# Replacing residues in an antibody against a tRNA splicing endonuclease

The target was the tRNA splicing endonuclease of Metallosphaera yellowstonensis. Its site spanned helices and loops, mixing charged side chains with hydrophobic patches.

Target sequence: MIETDLSHYLINLTSVKEGHYDDIVSKIIDGRIDEITDRLTELATNEENGWNKLVVYLDLRMRGKRLANSNIPNVVSVVDRSDKPTTFVMIASETRPINLVRLIKLLDLSKSLGVNVVLAIVDKYGDVTYYSLEEINLLK

Starting antibody Fv: VH: QVQLVQSGAEVKKPGSSVKVSCKASGYTFTSYYINWVRQAPGQGLEWMGEIDPKDGDTYYNEKFKAKATITADKSTSTAYMELSSLRSEDTAVYYCARGNPDNPGALYYWGQGTTVTVSS VL: DIQMTQSPSSLSASVGDRVTITCRASQDVYGFFNWYQQKPGKAPKLLIYYDDDLQSGVPSRFSGSGSGTDFTFTISSLQPEDIATYFCQQSIYLPGTFGGGTKVEIK

Computed backbone of the complex, before any changes:
């Protein structure tokens, strides 16, 4: 598989509801929580790890990052000005074990796409700590 | 709570068309893609295409691009699929299904299916 | 299009048996691999997504595993209500594609 074809496929998948999180985040920043109560409930009940994902999305937005839905469970994409993924941010909670098999699969995909991987750990207060991850080959 | 309710069974003659509806409830209709999947009698599943109900943007499986037209009506929270120039091989059960934003290709919720029978 | 080779096409097993179904994708799908159950006359139901994650409300006797192109679905102890046809699906490439199905019966 060539990088161009896979990147195009991921772009098609990530076109789904970038505005879903952007609209929620915009209203949180503006103090308009009452306008999105149903959306927050839907996110909390219908999306895997939705609350922690929103927390990380908000934190990255406040740091000036361009974001998109990665179409990968528990992952947010940082994208460049062309909306191409540059970093996959896997979301984990301080109180839950990390699924190593899922992380390895993410690292495999990221290598194929030339995309960085970051692990975001959300604590019980909603503070986020970021760790950069990469596969290294010590036999060379 | 998420519910997709499809229109009833149809019996059609070759050369005609049919429009199947899929009414969504229990969630924000414009936040999730609606997918259409077909299943011919005794056979497996084939993904036909999808629509973003927010703006009407569609993507089709090339196999069905000349056969199917997918639309959505935000005001009634209803998606539609129209099949044109019906042939006997179009006899199948047609499902609408919904994914999630972070995994839209996985189909988390399904309609009950609409049987379309094409016979002379 | 990604070809999905699912086997066996059918199987018959006793209540309590371990049942294993395999599926091979024609190229790497990076864990974007899902499993569905379809009971006669009913719509498919998602059981497992992203290779090994159980959908809410799915019994723990169902599991998935695999890597690259080779994926396995397991029922650890077959129950009478598990009579169904099971389908694998890859969901990273458009069009998403399904395996041919495995019909599971109780003997």
């Amino acid at each position: 598989m060539i990088e161009t074809d896979l990147s195009h496929y991921l772009i098609n998948l990530t076109s789904v509801k970038e505005g879903h999180y952007d609209d929620i985040v915009s209203k949180i920043i503006d103090g308009r929580i009452d306008e999105i109560t149903d959306r927050l409930t839907e996110l909390a009940t219908n999306e895997e790890n939705g609350w922690n994902k929103l927390v990380v999305y908000l934190d990255l937005r406040m740091r000036g990052k361009r974001l998109a839905n990665s179409n990968i469970p528990n992952v947010v994409s940082v994208v460049d000005r062309s909306d191409k993924p540059t970093t996959f941010v896997m979301i984990a909670s301080e109180t839950r074990p990390i699924n190593l098999v899922r992380l390895i699969k993410l690292l495999d995909l990221s290598k194929s796409l030339g995309v960085n991987v970051v692990l975001a750990i959300v604590d019980k207060y909603g503070d986020v700590t970021y760790y950069s991850l990469e596969e290294i080959n010590l036999l060379k | 709570q998420v519910q997709l309710v499809q229109s009833g069974a149809e019996v059609k003659k070759p050369g005609s068309s049919v429009k199947v509806s899929c009414k969504a409830s229990g969630y924000t209709f414009t936040s999730y893609y609606i997918n259409w999947v077909r299943q011919a009698p005794g056979q497996g599943l084939e993904w036909m295409g999808e629509i973003d109900p927010k703006d009407g943007d569609t993507y089709y499986n090339e196999k069905f691009k000349a056969k199917a037209t997918i639309t959505a009506d935000k005001s009634t929270s209803t998606a539609y699929m129209e099949l044109s120039s019906l042939r006997s091989e179009d006899t199948a059960v047609y499902y609408c299904a919904r994914g999630n934003p972070d995994n839209p290709g996985a189909l988390y919720y399904w309609g009950q299916g609409t049987t379309v029978t094409v016979s002379s | 299009d990604i070809q999905m080779t699912q086997s066996p096409s059918s199987l018959s097993a006793s209540v309590g048996d371990r049942v294993t179904i395999t599926c091979r994708a024609s190229q790497d799908v990076y864990g974007f691999f899902n499993w569905y159950q379809q009971k006669p006359g009913k719509a498919p139901k998602l059981l497992i997504y992203y290779d090994d994650d159980l959908q809410s409300g799915v019994p723990s006797r169902f599991s998935g595993s695999g890597s690259g192109t080779d994926f396995t679905f397991t029922i650890s102890s077959l129950q009478p209500e598990d009579i169904a046809t099971y389908f694998c699906q890859q969901s990273i490439y458009l069009p998403g594609t399904f395996g041919g199905g495995t019909k599971v019966e109780i003997k």

All structures and binding outcomes here were computed, and none was measured. Residues were numbered sequentially along each chain.

At the start, heavy-chain D52 and D102 formed salt bridges with target K17 and K53, while light-chain Y30, F32 and Y50 lay against a surface including target I72, P73 and L109. Each candidate was built from the current lead, initially this design, and compared with it.

## Heavy-chain T28->N and D102->Q, light-chain Y93->V

With these replacements, predicted affinity fell. Heavy-chain T28 had hydrogen-bonded to target E42, heavy-chain D102 had paired with target K53, and light-chain Y93 had touched target Y9. Glutamine could not preserve a salt bridge, but the candidate had no reliable placement, so the cause remained uncertain.

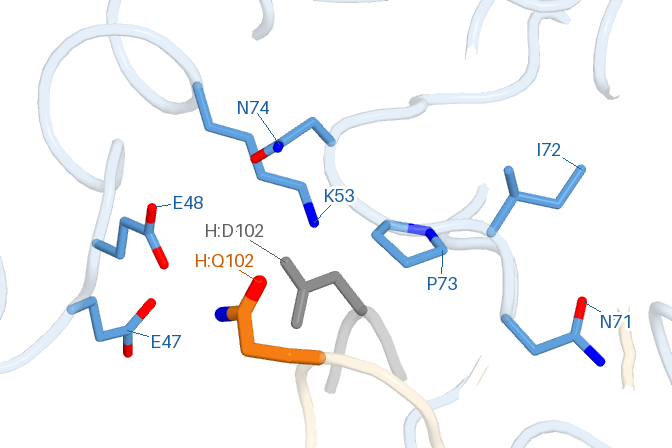
Heavy-chain D102->Q is shown near target K53 and I72, with the old side chain gray, the new one orange and target residues blue. These views use one predicted model apiece and draw its polar contacts as dashes; the text counts only contacts that most of the models share.

## Heavy-chain Y27->R, K54->E and D102->W

This set was a large loss for predicted binding. Heavy-chain Y27 and K54 had made little or no contact, leaving removal of the salt bridge to target K53 as a plausible cause. The modelled complex was too uncertain to confirm this.

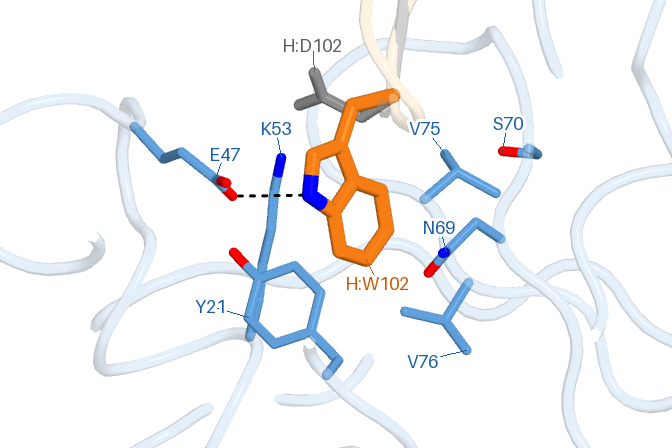
Heavy-chain D102->W is shown near target E47, K53 and N69.

## Heavy-chain D52->Y, K54->E and N103->T

Once these replacements were made, binding was expected to increase, and the candidate became the current lead. Heavy-chain Y52 gave up the aspartate's salt bridge but lay against target K17 and E18 and hydrogen-bonded to the K17 backbone. Heavy-chain D55 took up a salt bridge with that lysine, so the ring may have added packing while charge pairing survived. Heavy-chain E54 and T103 made no steady contact, although their contributions could not be separated out.

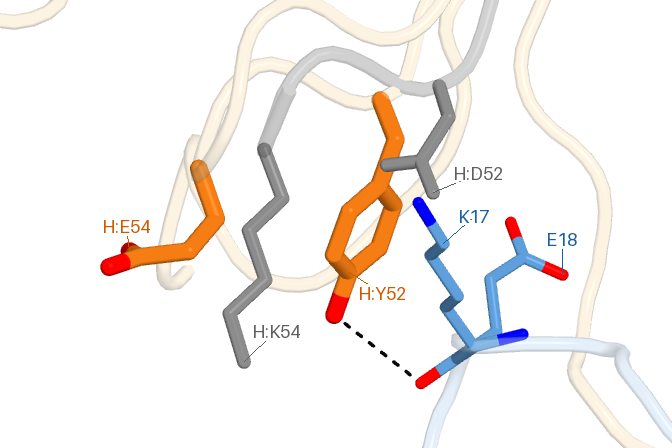
Heavy-chain D52->Y and K54->E are shown with target K17 and E18.

## Heavy-chain Y32->D and D57->Y, light-chain Y50->H

Swapping these in left a much weaker predicted binder. Heavy-chain Y32 had contacted target E18 and N46, heavy-chain D57 had paired with target K17, and light-chain Y50 had rested on target P73, R102 and K105. An aspartate near target E18 might have been repelled, but no dependable structure emerged.

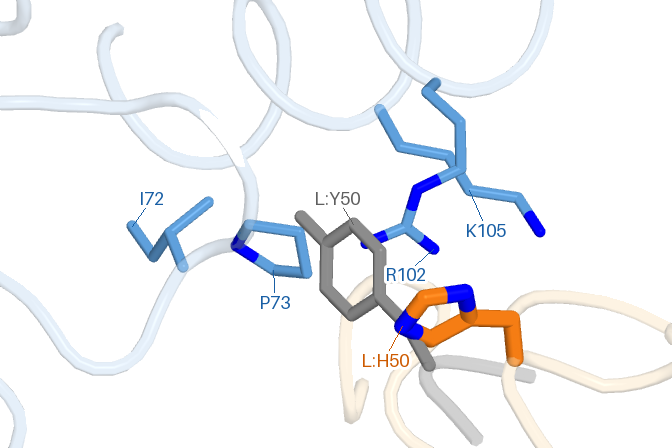
Light-chain Y50->H is shown near target P73, R102 and K105.

## Heavy-chain R98->K and P101->E, light-chain Y93->F

With this set, computed affinity dropped. Heavy-chain P101 had packed against target E18 and E47. Glutamate gained hydrogen bonds to target H20 and N69 but brought negative charge close to E47, which may have outweighed them. Heavy-chain K98 made no steady contact, while light-chain F93 still touched target Y9 and also reached L6.

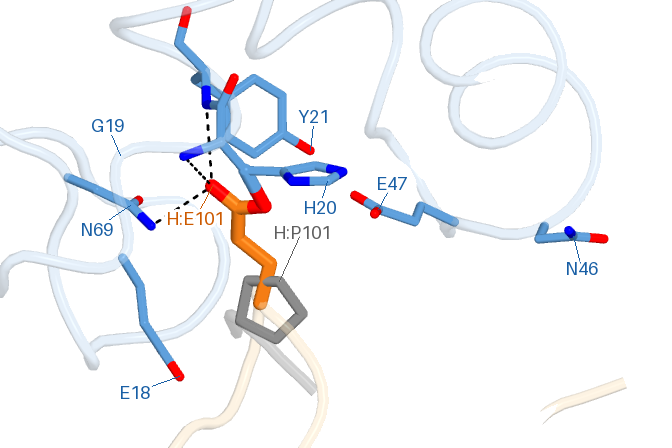
Heavy-chain P101->E is shown among target H20, E47 and N69.

## Heavy-chain D55->Y and D102->W, light-chain D52->W

These replacements were a loss for predicted binding. The aspartates had formed salt bridges with target K17, K53 and K105, respectively. In a shifted complex, heavy-chain Y55 hydrogen-bonded to target D23, heavy-chain W102 met target N49, and light-chain W52 met target V101 and R102. The aromatic contacts apparently did not repay the lost charge pairs.

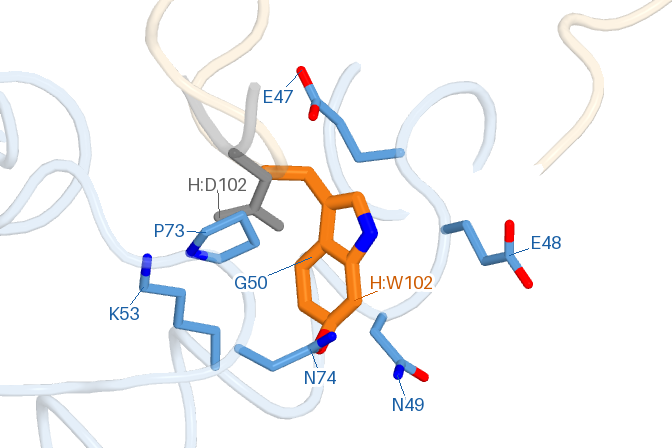
Heavy-chain D102->W is shown near target E47, N49 and K53.

## Light-chain Y30->L, Y50->V and L94->M

For this candidate, binding was expected to decrease sharply. Light-chain Y30 had contacted target L109 and S112, light-chain Y50 target P73, R102 and K105, and light-chain L94 target N12. Smaller aliphatic side chains may have covered less surface than the tyrosines, though the antibody could not be placed with confidence.

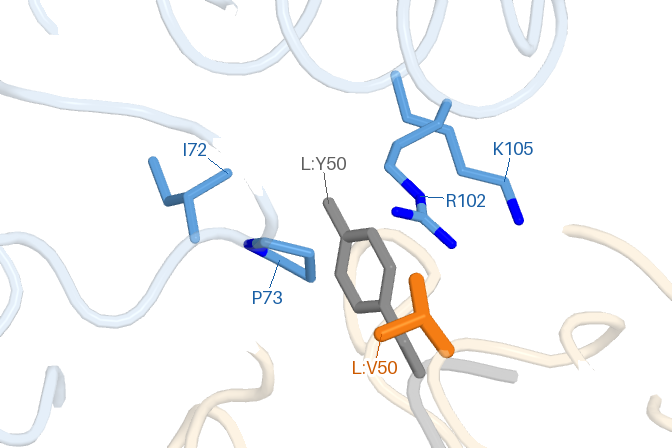
Light-chain Y50->V is shown near target P73, R102 and K105.

## Heavy-chain S31->L and D55->Y, light-chain S91->K

With these swapped in, the antibody ended up a far weaker predicted binder. Both serines had only grazed the target, whereas heavy-chain L31 packed against target R39 and light-chain K91 made a backbone hydrogen bond to target N71. However, the salt bridge from heavy-chain D55 and the hydrogen bond from heavy-chain Y52 disappeared, suggesting that a looser hold on target K17 outweighed the additions.

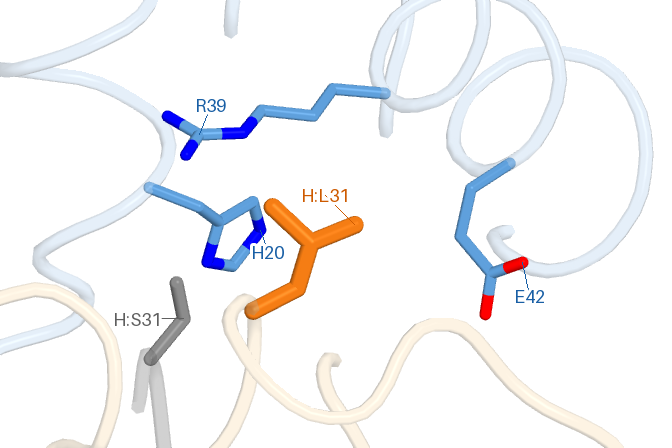
Heavy-chain S31->L is shown near target H20, R39 and E42.

## Heavy-chain Y33->S, P101->R and D102->A

With these replacements, predicted affinity fell steeply. Heavy-chain Y33 and P101 had rested against target E18, and heavy-chain D102 had paired with target K53. Although arginine might seem suited to the nearby target glutamates, the set removed a ring, a rigid proline and a charge pair together. No trustworthy complex showed which mattered.

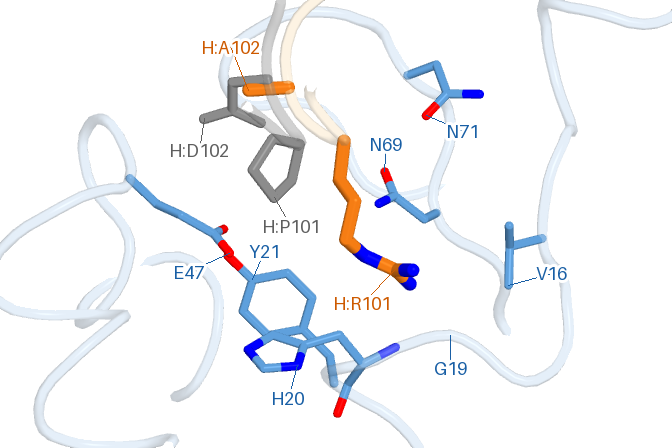
Heavy-chain P101->R and D102->A are shown near target H20, E47 and N69.

## Heavy-chain Y52->S, light-chain Y30->H and Y50->R

This combination was a large loss for modelled binding. Each tyrosine had supplied both packing and hydrogen bonding, at target K17, S112 and K105, respectively. Arginine might also have been repelled by target R102 and K105, but the new contacts could not be established.

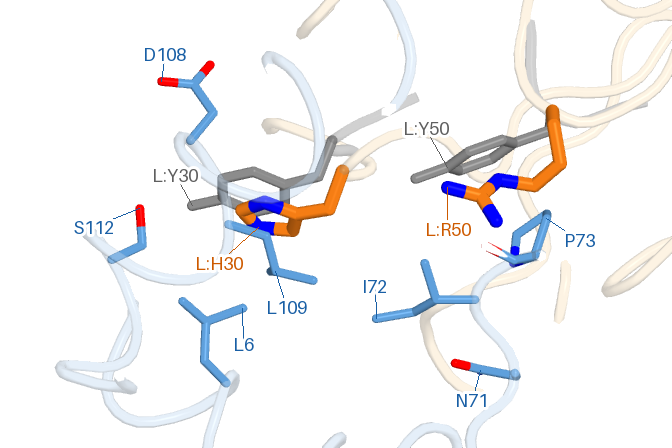
Light-chain Y50->R and Y30->H, laid onto the earlier design's pose, are shown near target P73, L109 and S112.

## Heavy-chain Y32->E and R98->Y, light-chain Y30->M

Once these were introduced, binding was expected to decrease greatly. Heavy-chain E32 lost the tyrosine's contacts with target E18 and N46, and heavy-chain Y98 found no steady partner. Light-chain M30 kept target L109 but lost S112. The antibody shifted and heavy-chain Y33 and Y52 lost hydrogen bonds, consistent with an acid fitting poorly beside target E18.

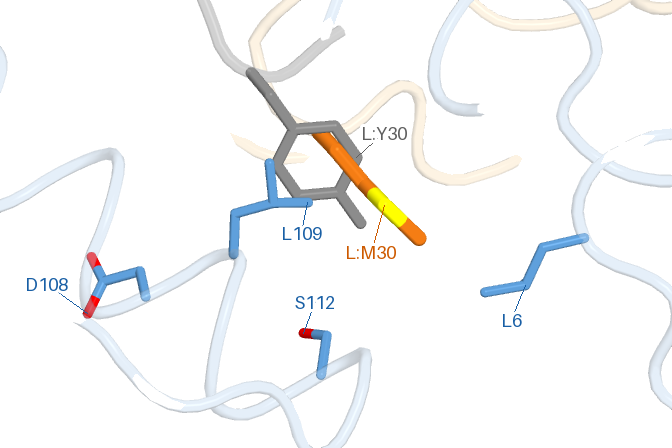
Light-chain Y30->M is shown near target L109 and S112.

## Heavy-chain Y52->F and P101->T, light-chain Y50->F

Swapping in this set gave a weaker predicted binder. Both phenylalanines kept some packing, but the hydrogen bonds to target K17 and K105 vanished, as did those between heavy-chain T28 and target E42. Heavy-chain T101 gained one to target E47. The pattern suggested that the heavy-chain Y52 hydroxyl was useful, without isolating it.

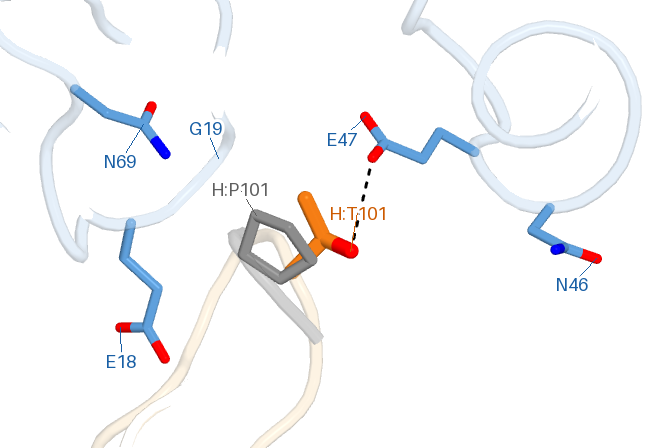
Heavy-chain P101->T is shown near target E18 and E47.

## Heavy-chain S31->F and Y33->D, light-chain Y93->A

With these changes, computed affinity declined. Heavy-chain F31 gained packing against target H20, R39 and E42, but heavy-chain D33 lost the tyrosine's hold on target E18, perhaps through charge repulsion. The antibody shifted, heavy-chain Y52 lost its hydrogen bond, and light-chain A93 did not retain the contact with target Y9.

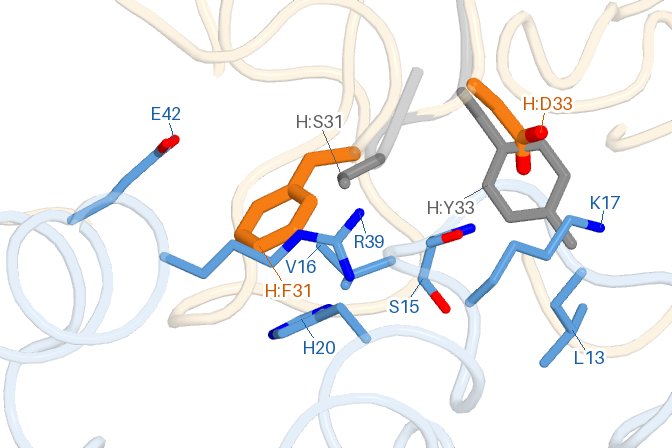
Heavy-chain S31->F and Y33->D are shown near target K17, H20 and R39.

## Heavy-chain G105->N, light-chain Y93->A and L94->K

These replacements were a gain for predicted binding and were carried into the current lead. Where glycine had made no steady contact, heavy-chain N105 packed against target N71 and formed a backbone hydrogen bond to it. Light-chain A93 and K94 preserved contacts with target Y9 and N12. Elsewhere, heavy-chain S31 bonded backbone to backbone with target G19, and heavy-chain E54 reached target H20. These additions plausibly helped, though no single replacement could be credited.

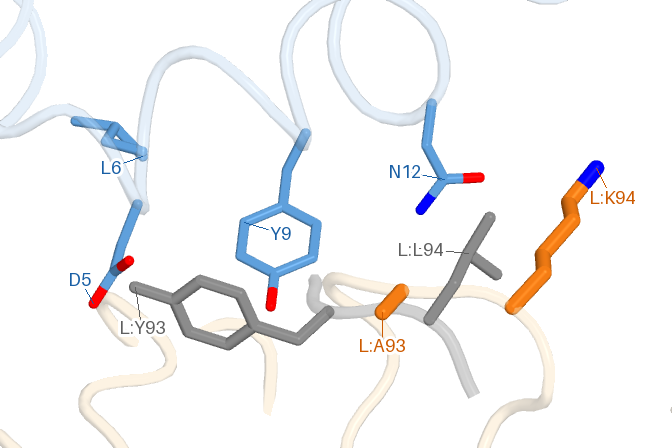
Light-chain Y93->A and L94->K are shown near target Y9 and N12.

## Heavy-chain E54->S and T103->H, light-chain F32->I

For this candidate, binding was expected to decrease relative to the current lead. Light-chain F32 had packed against target L13, I72 and L109, whereas isoleucine only brushed target N71 and I72. Heavy-chain S54 lost target H20, and heavy-chain H103 scarcely retained target P73. Thinner packing was the likely cost.

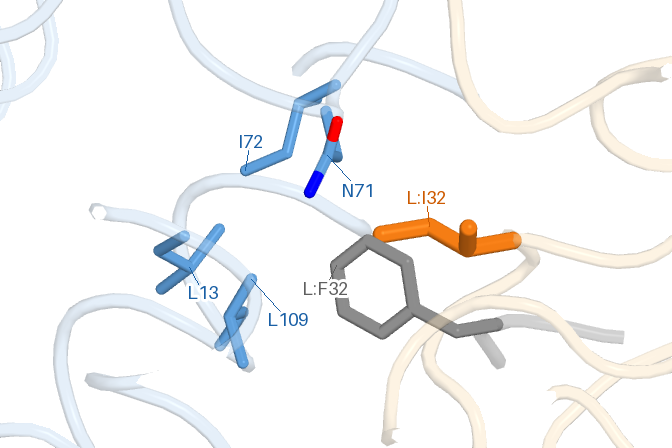
Light-chain F32->I is shown among target L13, I72 and L109.

## Heavy-chain Y52->K and T103->L, light-chain D53->W

With these swapped in, the antibody ended up a much weaker predicted binder. Heavy-chain L103 extended its packing from target P73 to N71 and I72. However, heavy-chain K52 set a positive side chain against target K17 without the former hydrogen bond, light-chain W53 traded a salt bridge with target R102 for packing, and heavy-chain T28 lost target R39 and E42. Added hydrophobic contact apparently could not compensate.

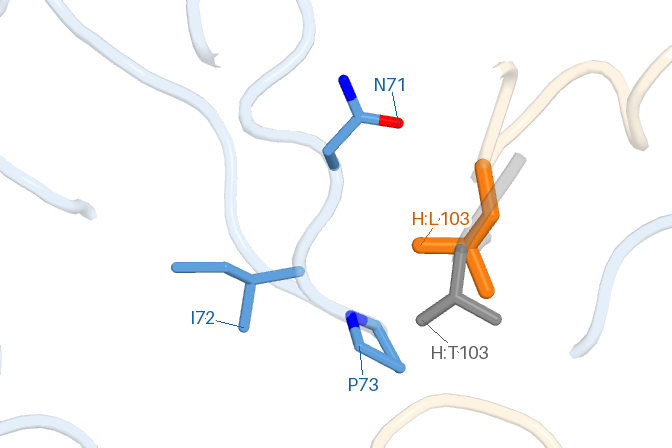
Heavy-chain T103->L is shown near target N71, I72 and P73.

## The resulting design and the target's preferences

The best design combined heavy-chain D52->Y, K54->E, N103->T and G105->N with light-chain Y93->A and L94->K. Its predicted binding was far better than the starting design's, and its interface was modelled with moderate confidence.

Final sequence: VH: QVQLVQSGAEVKKPGSSVKVSCKASGYTFTSYYINWVRQAPGQGLEWMGEIYPEDGDTYYNEKFKAKATITADKSTSTAYMELSSLRSEDTAVYYCARGNPDTPNALYYWGQGTTVTVSS VL: DIQMTQSPSSLSASVGDRVTITCRASQDVYGFFNWYQQKPGKAPKLLIYYDDDLQSGVPSRFSGSGSGTDFTFTISSLQPEDIATYFCQQSIAKPGTFGGGTKVEIK

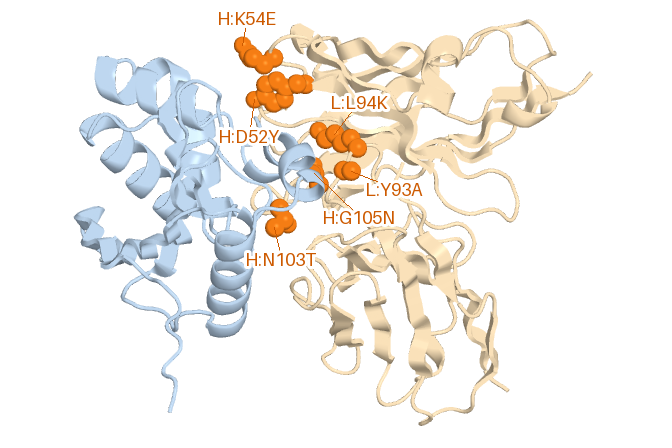
The whole final complex is shown with the target pale blue, the binder pale orange and side chains differing from the start as orange spheres.

Because replacements came in groups, preferences at single positions remained inferences. The predictions favored aspartates facing the target's basic residues: heavy-chain D55 and D57 at target K17, heavy-chain D102 at target K53, and light-chain D52 and D53 at target K105 and R102. They favored tyrosines at heavy-chain 32, 33 and 52 along the target's K17 to G19 loop, and aromatic light-chain Y30, F32 and Y50 over target I72, P73 and L109. Heavy-chain T28 and N105 supplied hydrogen bonds to target E42 and N71, heavy-chain P101 suited target E47, and light-chain 93 could be small.

The predictions disfavored acids at heavy-chain 32, 33 and 101, near target E18 and E47, as well as removing the central aromatic rings or adding bulk at the cost of a salt bridge that no neighbor took over.